# Fitting a minibinder to a plant acid phosphatase

This site on an acid phosphatase from flowering plants (Mesangiospermae) poses a mixed chemical problem. Hydrophobic side chains on its helices and strands lie beside charged residues and loops, so a binder must cover the oily surface while accommodating polar groups that are costly to take out of water.

Target sequence: MTTSSMASTTADNSQTTEPFSVLFVCLGNICRSPAAEGVFRHLVKERGLDSKFYIDSAGTINYHEGGPADPRMRAASKRRGVEITSISRPLRPSDFRDFDLILAMDKQNKGGIVH

Starting binder, 77 residues: DEERERRERVEEATPDEAVEAIARFLRRRAAAGASRRRRFQIYVYLEGPDPDDFEEDESAIEQFLERVRRVAERLLQ

Folding the sequences together gives this model.
Amino acid sequence: MTTSSMASTTADNSQTTEPFSVLFVCLGNICRSPAAEGVFRHLVKERGLDSKFYIDSAGTINYHEGGPADPRMRAASKRRGVEITSISRPLRPSDFRDFDLILAMDKQNKGGIVH
Amino acid sequence: DEERERRERVEEATPDEAVEAIARFLRRRAAAGASRRRRFQIYVYLEGPDPDDFEEDESAIEQFLERVRRVAERLLQ
Repeated sequence: MTTSSMASTTADNSQTTEPFSVLFVCLGNICRSPAAEGVFRHLVKERGLDSKFYIDSAGTINYHEGGPADPRMRAASKRRGVEITSISRPLRPSDFRDFDLILAMDKQNKGGIVH
Repeated sequence: DEERERRERVEEATPDEAVEAIARFLRRRAAAGASRRRRFQIYVYLEGPDPDDFEEDESAIEQFLERVRRVAERLLQ
């Protein structure tokens, strides 16, 4: 791996690219947090920073697990050039170890995160 | 050892306060003094439409998207 020419340590920064992990959380993970995820991802991509961030969203309940974001939110987002492609999932215990930053959409969502 | 594994202070914040807190956190992480062993929980209240109420206020969706965009832009400055 370190051979050689290819090692071209001059141009490759991959060894320094540990992404900053951001998780957006709302109740069902079909509206607020998917939109926040989509907008944030769009902006980091516009700035050429998408390799520096890992972005996801989750819900405090699993009622909608496996479903797409709300169609009205997706449509409004798309009108702004933002595609929401998230699929609803509940929070997992590993999220609290793996994510550097977790953002709640309201006070009720915070309660679910703390628990 | 460092068993007092840092529990980064987690605060409730308005969008503007959250941006500043996150910026401080990112600067610490970039300084390499911190490790990823820490848990970080910052609560940002972006207030947005409840799915059950979408049929009544499409403008709330637009306002939420604008608010999210502003917060994200400040985080990336």

Structures and outcomes are computed rather than measured, with binding judged by how a structure prediction model scores each variant's interface. Each step makes one or more substitutions in the parent, the best design so far. Residues belong to the binder unless marked as the target's.

## Step 1: Y43F

Q: Y43, in strand 2, lies against target K110 and I113. What happens when Y43F removes its hydroxyl?

A: Predicted binding is improved, and this variant becomes the parent. F43 keeps the contact with target K110, while I22 gains target F20 and F53. A purely hydrophobic ring may settle more easily here.

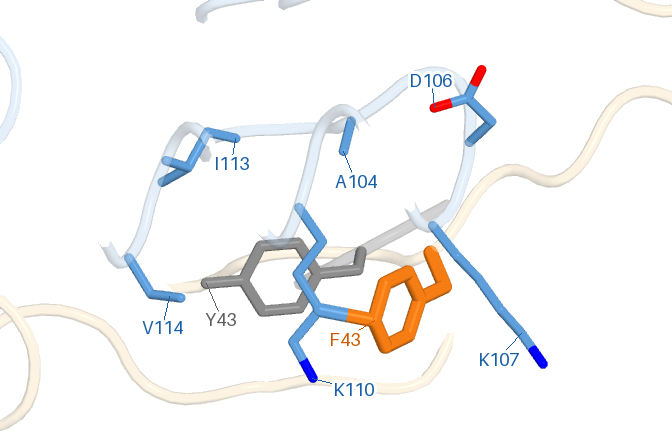
Y43F near target K110, I113 and V114, with the old side chain gray, the new one orange and target residues blue. Each close-up shows one of several predicted models, with close polar atoms joined by dashes; the text follows the consensus of the predictions, so the two can differ.

## Step 2: L75I

Q: L75, in helix 4, rests on target F40. How does its isomer fare in L75I?

A: The variant is inferior by the score, so L75 stays. I75 still meets target F40, but R69 now sits near the like charge of target R80. Isoleucine branches close to the backbone and may fit this helix less well.

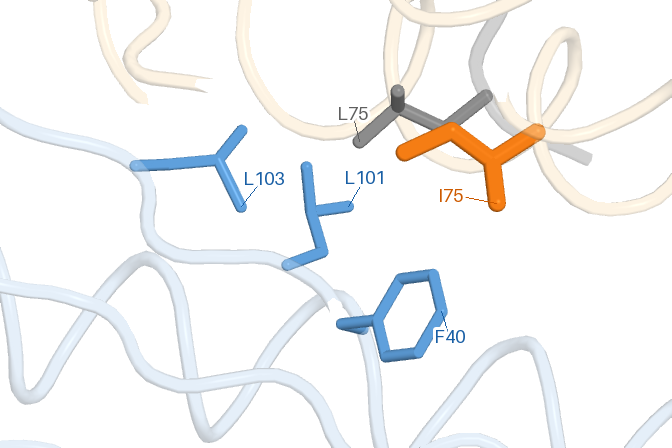
L75I beside target F40, L101 and L103.

## Step 3: F54E

Q: Loop residue F54 has a backbone hydrogen bond to target R72. What follows from making it acidic with F54E?

A: The substitution is computed to be favorable and is kept. E54 only grazes target R72, while Y45 gains contact with target K110 and E66 with target R80. Glutamate probably suits this polar neighborhood better than a hydrophobic ring, although it forms no salt bridge.

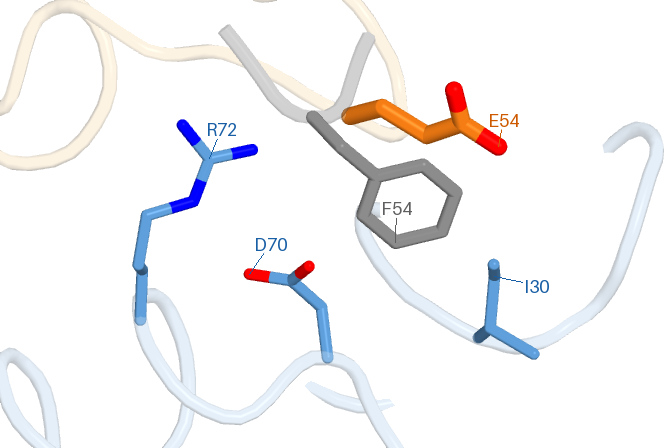
F54E with target I30, D70 and R72.

## Step 4: F43Y

Q: In the present parent, F43 contacts target I102, I113 and V114. What if F43Y puts the hydroxyl back?

A: Predicted binding is reduced, and F43 remains. The binder shifts, and the tyrosine lies against target A104 and K110 instead. Together with step 1, this suggests that the hydrophobic patch accommodates a hydroxyl poorly.

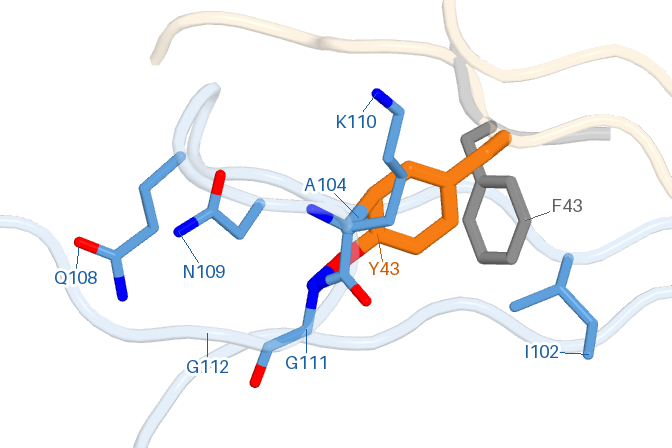
F43Y among target I102, A104 and K110.

## Step 5: L75I

Q: L75 still touches target F40. How does L75I do in a parent that carries E54?

A: It is again computed to be unfavorable and is dropped. The contact with target F40 survives, but I22 loses target F20 and F53. The repeat supports a preference for leucine's shape over that of an equally hydrophobic isomer.

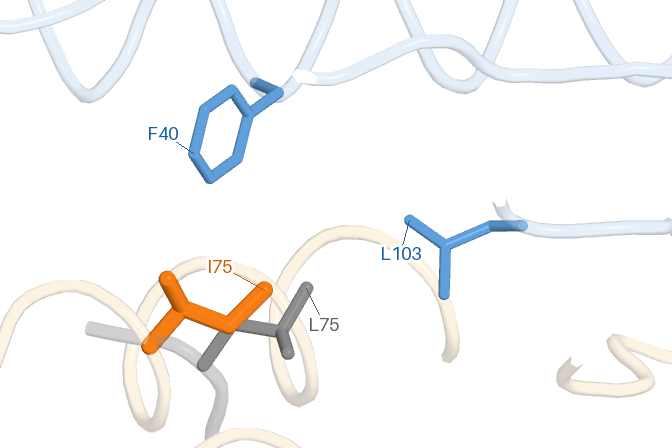
L75I next to target F40 and L103.

## Step 6: R29L/Y45R/E54D

Q: R29 in helix 2 has no stable partner, and E54 skims target R72. Y45 in strand 2 lies along target D106, K107 and K110, hydrogen bonding to the last. What does R29L/Y45R/E54D do?

A: The combination is inferior by the score and is discarded. The binder moves, L29 and D54 make no lasting contact, and R45 only brushes target A104 and D106. Trading a ring for a positive charge beside lysines is a plausible cause, but the substitutions cannot be separated.

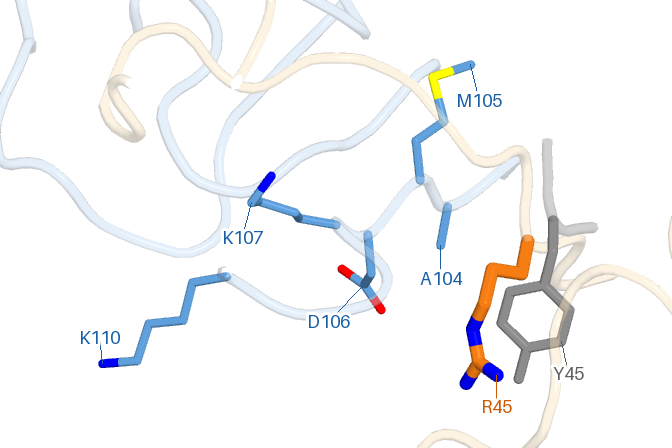
Y45R near target D106, K107 and K110.

## Step 7: D52E

Q: Loop residue D52 just reaches target C31. Does lengthening it with D52E matter?

A: Predicted binding is essentially unchanged, and the parent keeps D52. E52 contacts target C31 and forms a salt bridge with target R32, while E66 loses target R80. The gain and loss may offset each other.

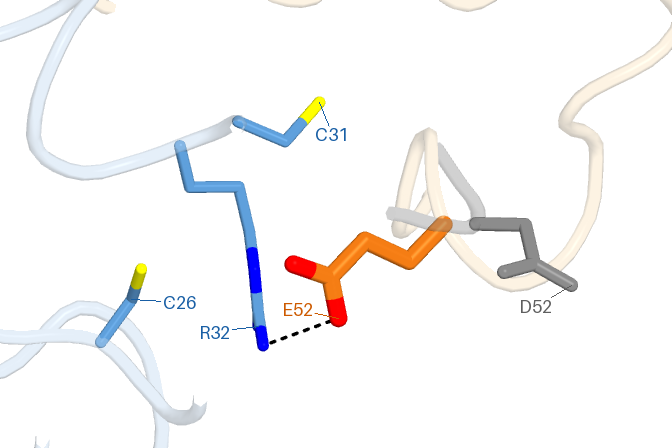
D52E with target C26, C31 and R32.

## Step 8: F64L

Q: F64, in helix 4, sits against target R32, A35 and M73. What is the effect of F64L?

A: Predicted binding is greatly reduced, so F64 stays. The binder can no longer be placed reliably, leaving its new contacts unknown. The broad ring probably fills a space that the smaller leucine cannot.

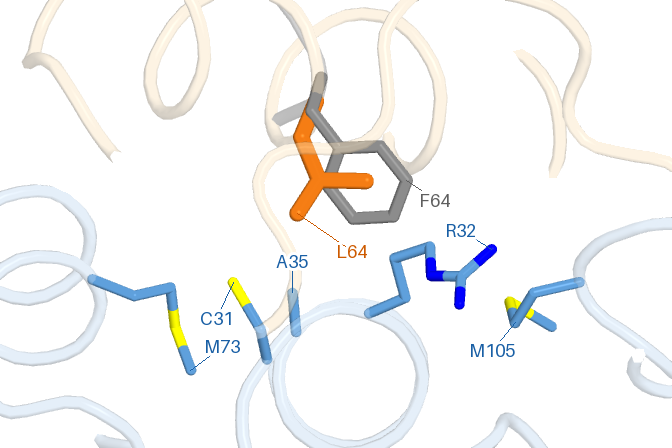
F64L among target R32, A35, M73 and M105.

## Step 9: F25E

Q: F25, in helix 2, touches target P19, F20 and K52. How is the charged replacement F25E received?

A: It is computed to be unfavorable and is not kept. Of those partners, E25 retains only target F20, and it makes no salt bridge with the lysine. A carboxylate likely covers proline and phenylalanine less well than an aromatic ring does.

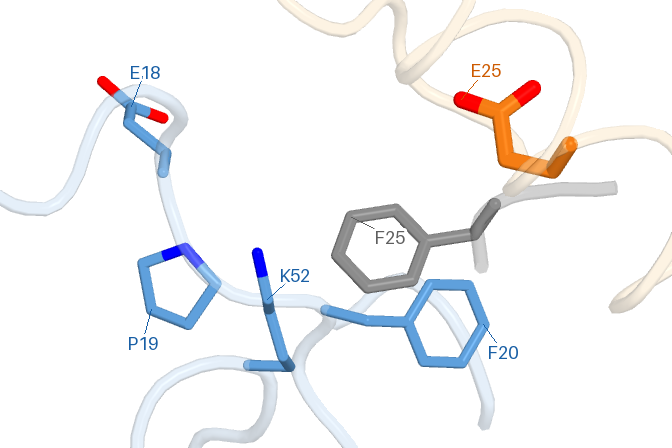
F25E beside target P19, F20 and K52.

## Step 10: E62Y

Q: E62, in helix 4, forms salt bridges with target R79 and R80, plus a backbone hydrogen bond to the latter. What comes of E62Y?

A: By the score, the variant is inferior, and E62 remains. In a shifted pose, Y62 leans on target A76 and R80 and hydrogen bonds to target R79. These neutral contacts apparently do not repay the lost charge pairing.

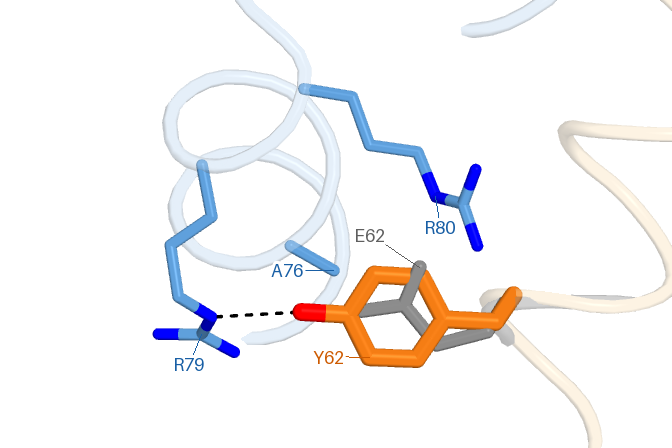
E62Y with target A76, R79 and R80.

## Step 11: Q41F

Q: Q41, in strand 2, contacts target F96 and I102 and hydrogen bonds to the backbone of the former. What does Q41F bring?

A: Predicted binding is sharply reduced, and the parent stands. F41 touches the same residues, but its ring cannot supply the hydrogen bond. The amide's pairing with the target backbone seems to matter more than added hydrophobic bulk.

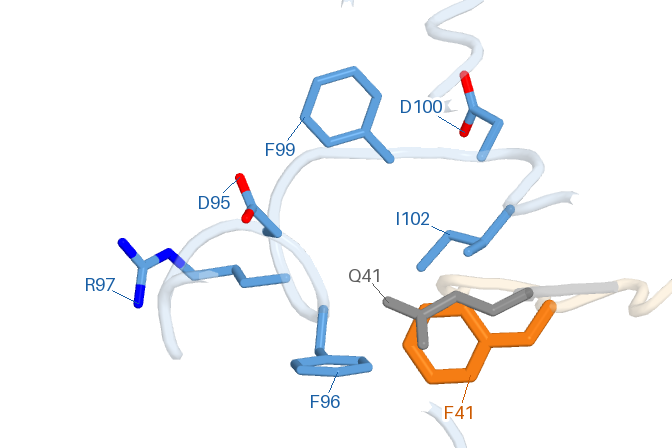
Q41F near target F96, F99 and I102.

## Step 12: R7Y

Q: R7, in strand 1, lies against target F96. How does an aromatic side chain compare in R7Y?

A: The substitution is computed to be unfavorable, so R7 is retained. The binder repositions, and Y7 finds no consistent partner. Arginine's length and flexibility may let it reach the target ring where tyrosine cannot.

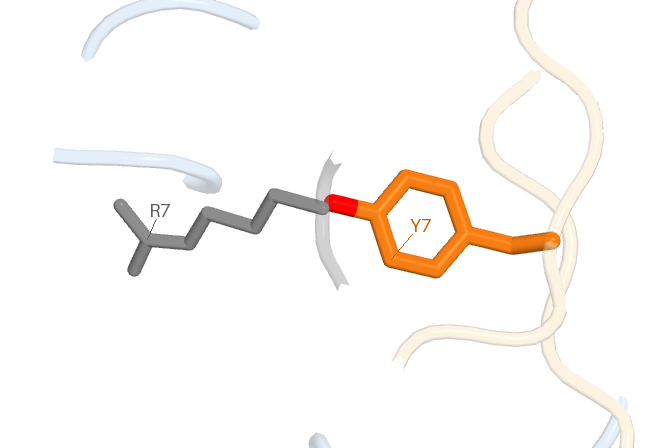
R7Y with the old binder overlaid on the new pose and no target residue near enough to draw.

## Step 13: V44I

Q: V44, in strand 2, touches target L103 and shares a backbone hydrogen bond with target A104. What does one more carbon do in V44I?

A: Predicted binding is reduced, and V44 stays. I44 still meets target L103, but the pose changes and the backbone bond disappears. The extra bulk may push the paired strands out of alignment.

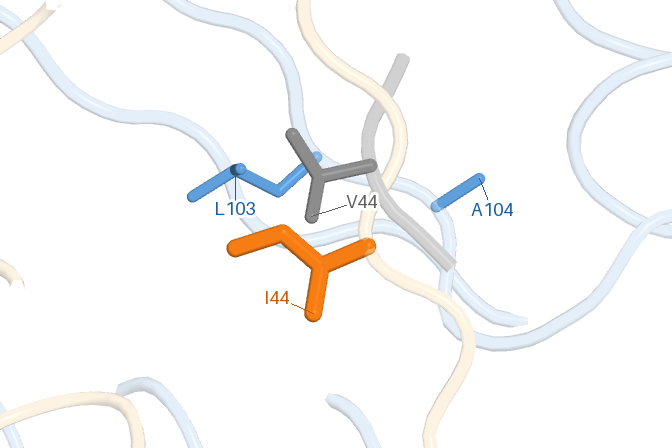
V44I beside target L103 and A104.

## Step 14: E20A/Y45R/L65F

Q: E20 in helix 2 has no regular contact, Y45 lines target D106, K107 and K110, and L65 in helix 4 nestles against target M73, A76 and R80. How does E20A/Y45R/L65F fare?

A: It is far inferior by the score and is set aside. The modelled placement is too uncertain to read contacts from. F65 may crowd its pocket, and Y45R also appears in the unfavorable step 6, but neither is tested alone.

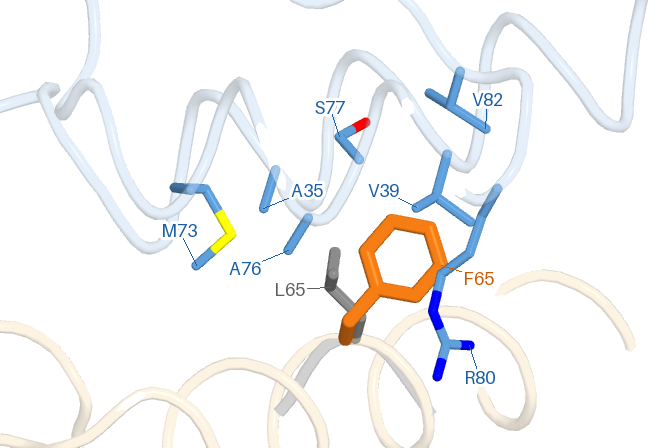
L65F among target V39, M73, A76 and R80.

## Step 15: L26A/E58Q/I61M

Q: L26 in helix 2 contacts target L49, K52 and F53. In helix 4, E58 lightly touches target R79, and I61 rests on target R72 and M73. What results from L26A/E58Q/I61M?

A: The set is computed to be strongly unfavorable and is dropped. The binder shifts and A26 loses hold of the target, while Q58 and M61 keep their predecessors' partners. Removing leucine's hydrophobic surface is the most visible explanation, though the other substitutions may contribute.

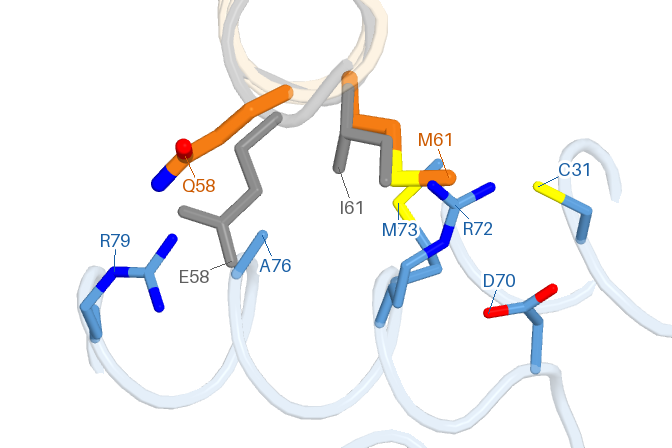
I61M and E58Q with target R72, M73 and R79.

## Step 16: E12T/E47P/S59D

Q: E12 in strand 1 forms a salt bridge with target K110, loop residue E47 grazes target K107, and S59 in helix 4 has no persistent contact. What happens with E12T/E47P/S59D?

A: The variant is superior by the score, and all three substitutions enter the parent. None of the new residues holds a target contact, but the binder shifts, E11 takes over the salt bridge with target K110, and L26 meets target S5. Proline might stiffen the loop helpfully, but the contacts single out no cause. A18 and I22 lose contacts here as in many inferior variants, so those losses alone do not decide an outcome.

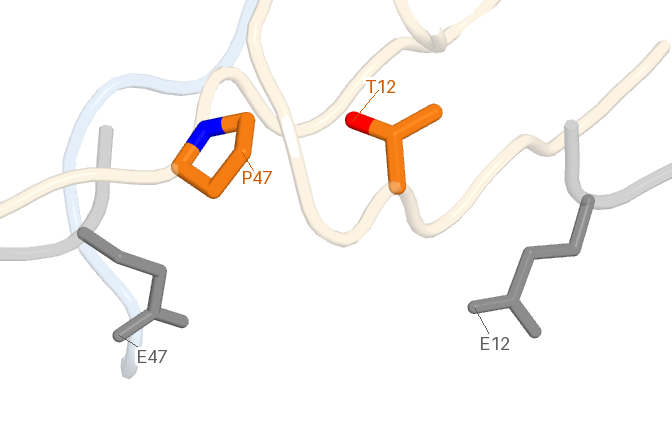
E12T and E47P with the old binder superimposed on the new pose and no target residue within drawing distance.

## Step 17: G48F

Q: G48, in the loop beside P47, has no side chain and no sustained target contact. What does adding a ring with G48F do?

A: Predicted binding is greatly improved, and the variant becomes the parent. F48 lies against target M105, pairs with it backbone to backbone, and makes a backbone hydrogen bond to target R32. P47 gains target D106, and Y45 and E11 gain target Q108, although E11 gives up its salt bridge. Replacing flexible glycine probably steadies the loop for hydrogen bonding while the ring covers the methionine.

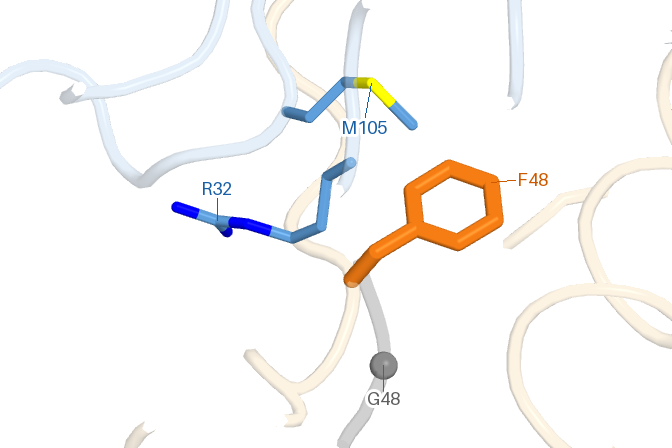
G48F with target R32 and M105.

## The resulting design: E12T/Y43F/E47P/G48F/F54E/S59D

The best design overall comes from step 17. It is far superior to the start by the score, and its interface is predicted with confidence.

Final sequence: DEERERRERVETATPDEAVEAIARFLRRRAAAGASRRRRFQIFVYLPFPDPDDEEEDEDAIEQFLERVRRVAERLLQ

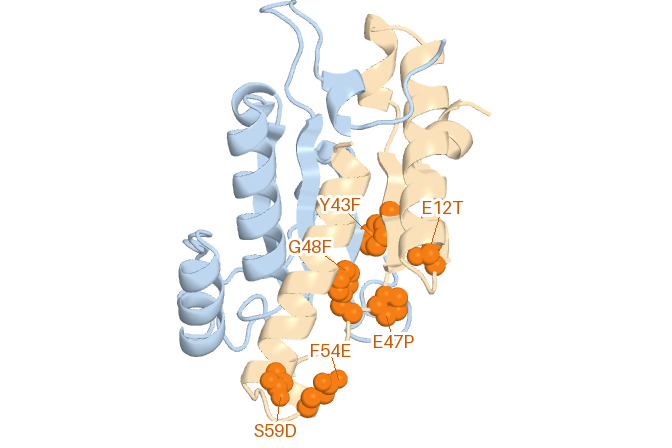
The whole final complex, with the target pale blue, the binder pale orange and side chains that differ from the start as orange spheres.

## What this target wants from a binder

The predictions favor a strand 2 that pairs with the backbone of target D100, I102 and A104 through I42, V44 and L46. Along it they prefer a hydrogen-bonding amide at 41, phenylalanine over tyrosine at 43 and compact valine at 44. In the following loop, they favor phenylalanine at 48 against target M105, and glutamate over phenylalanine at 54.

Helix 4 carries much of the remaining modelled interface. The predictions favor an aromatic ring at 64, an acid at 62 facing target R79 and R80, and leucine at 75, while L65, V68 and L76 add hydrophobic contacts with the target's helices. On helix 2, they favor hydrophobic cover for target F20, supplied by F25 with L26 alongside.

The predictions argue against shrinking F64, replacing the polar groups at 41 or 62 with rings, putting an acid at 25 or tyrosine at 7, and treating isoleucine as interchangeable with V44 or L75. Y45R, L65F and L26A also warrant caution, though each is seen only in combination with other substitutions.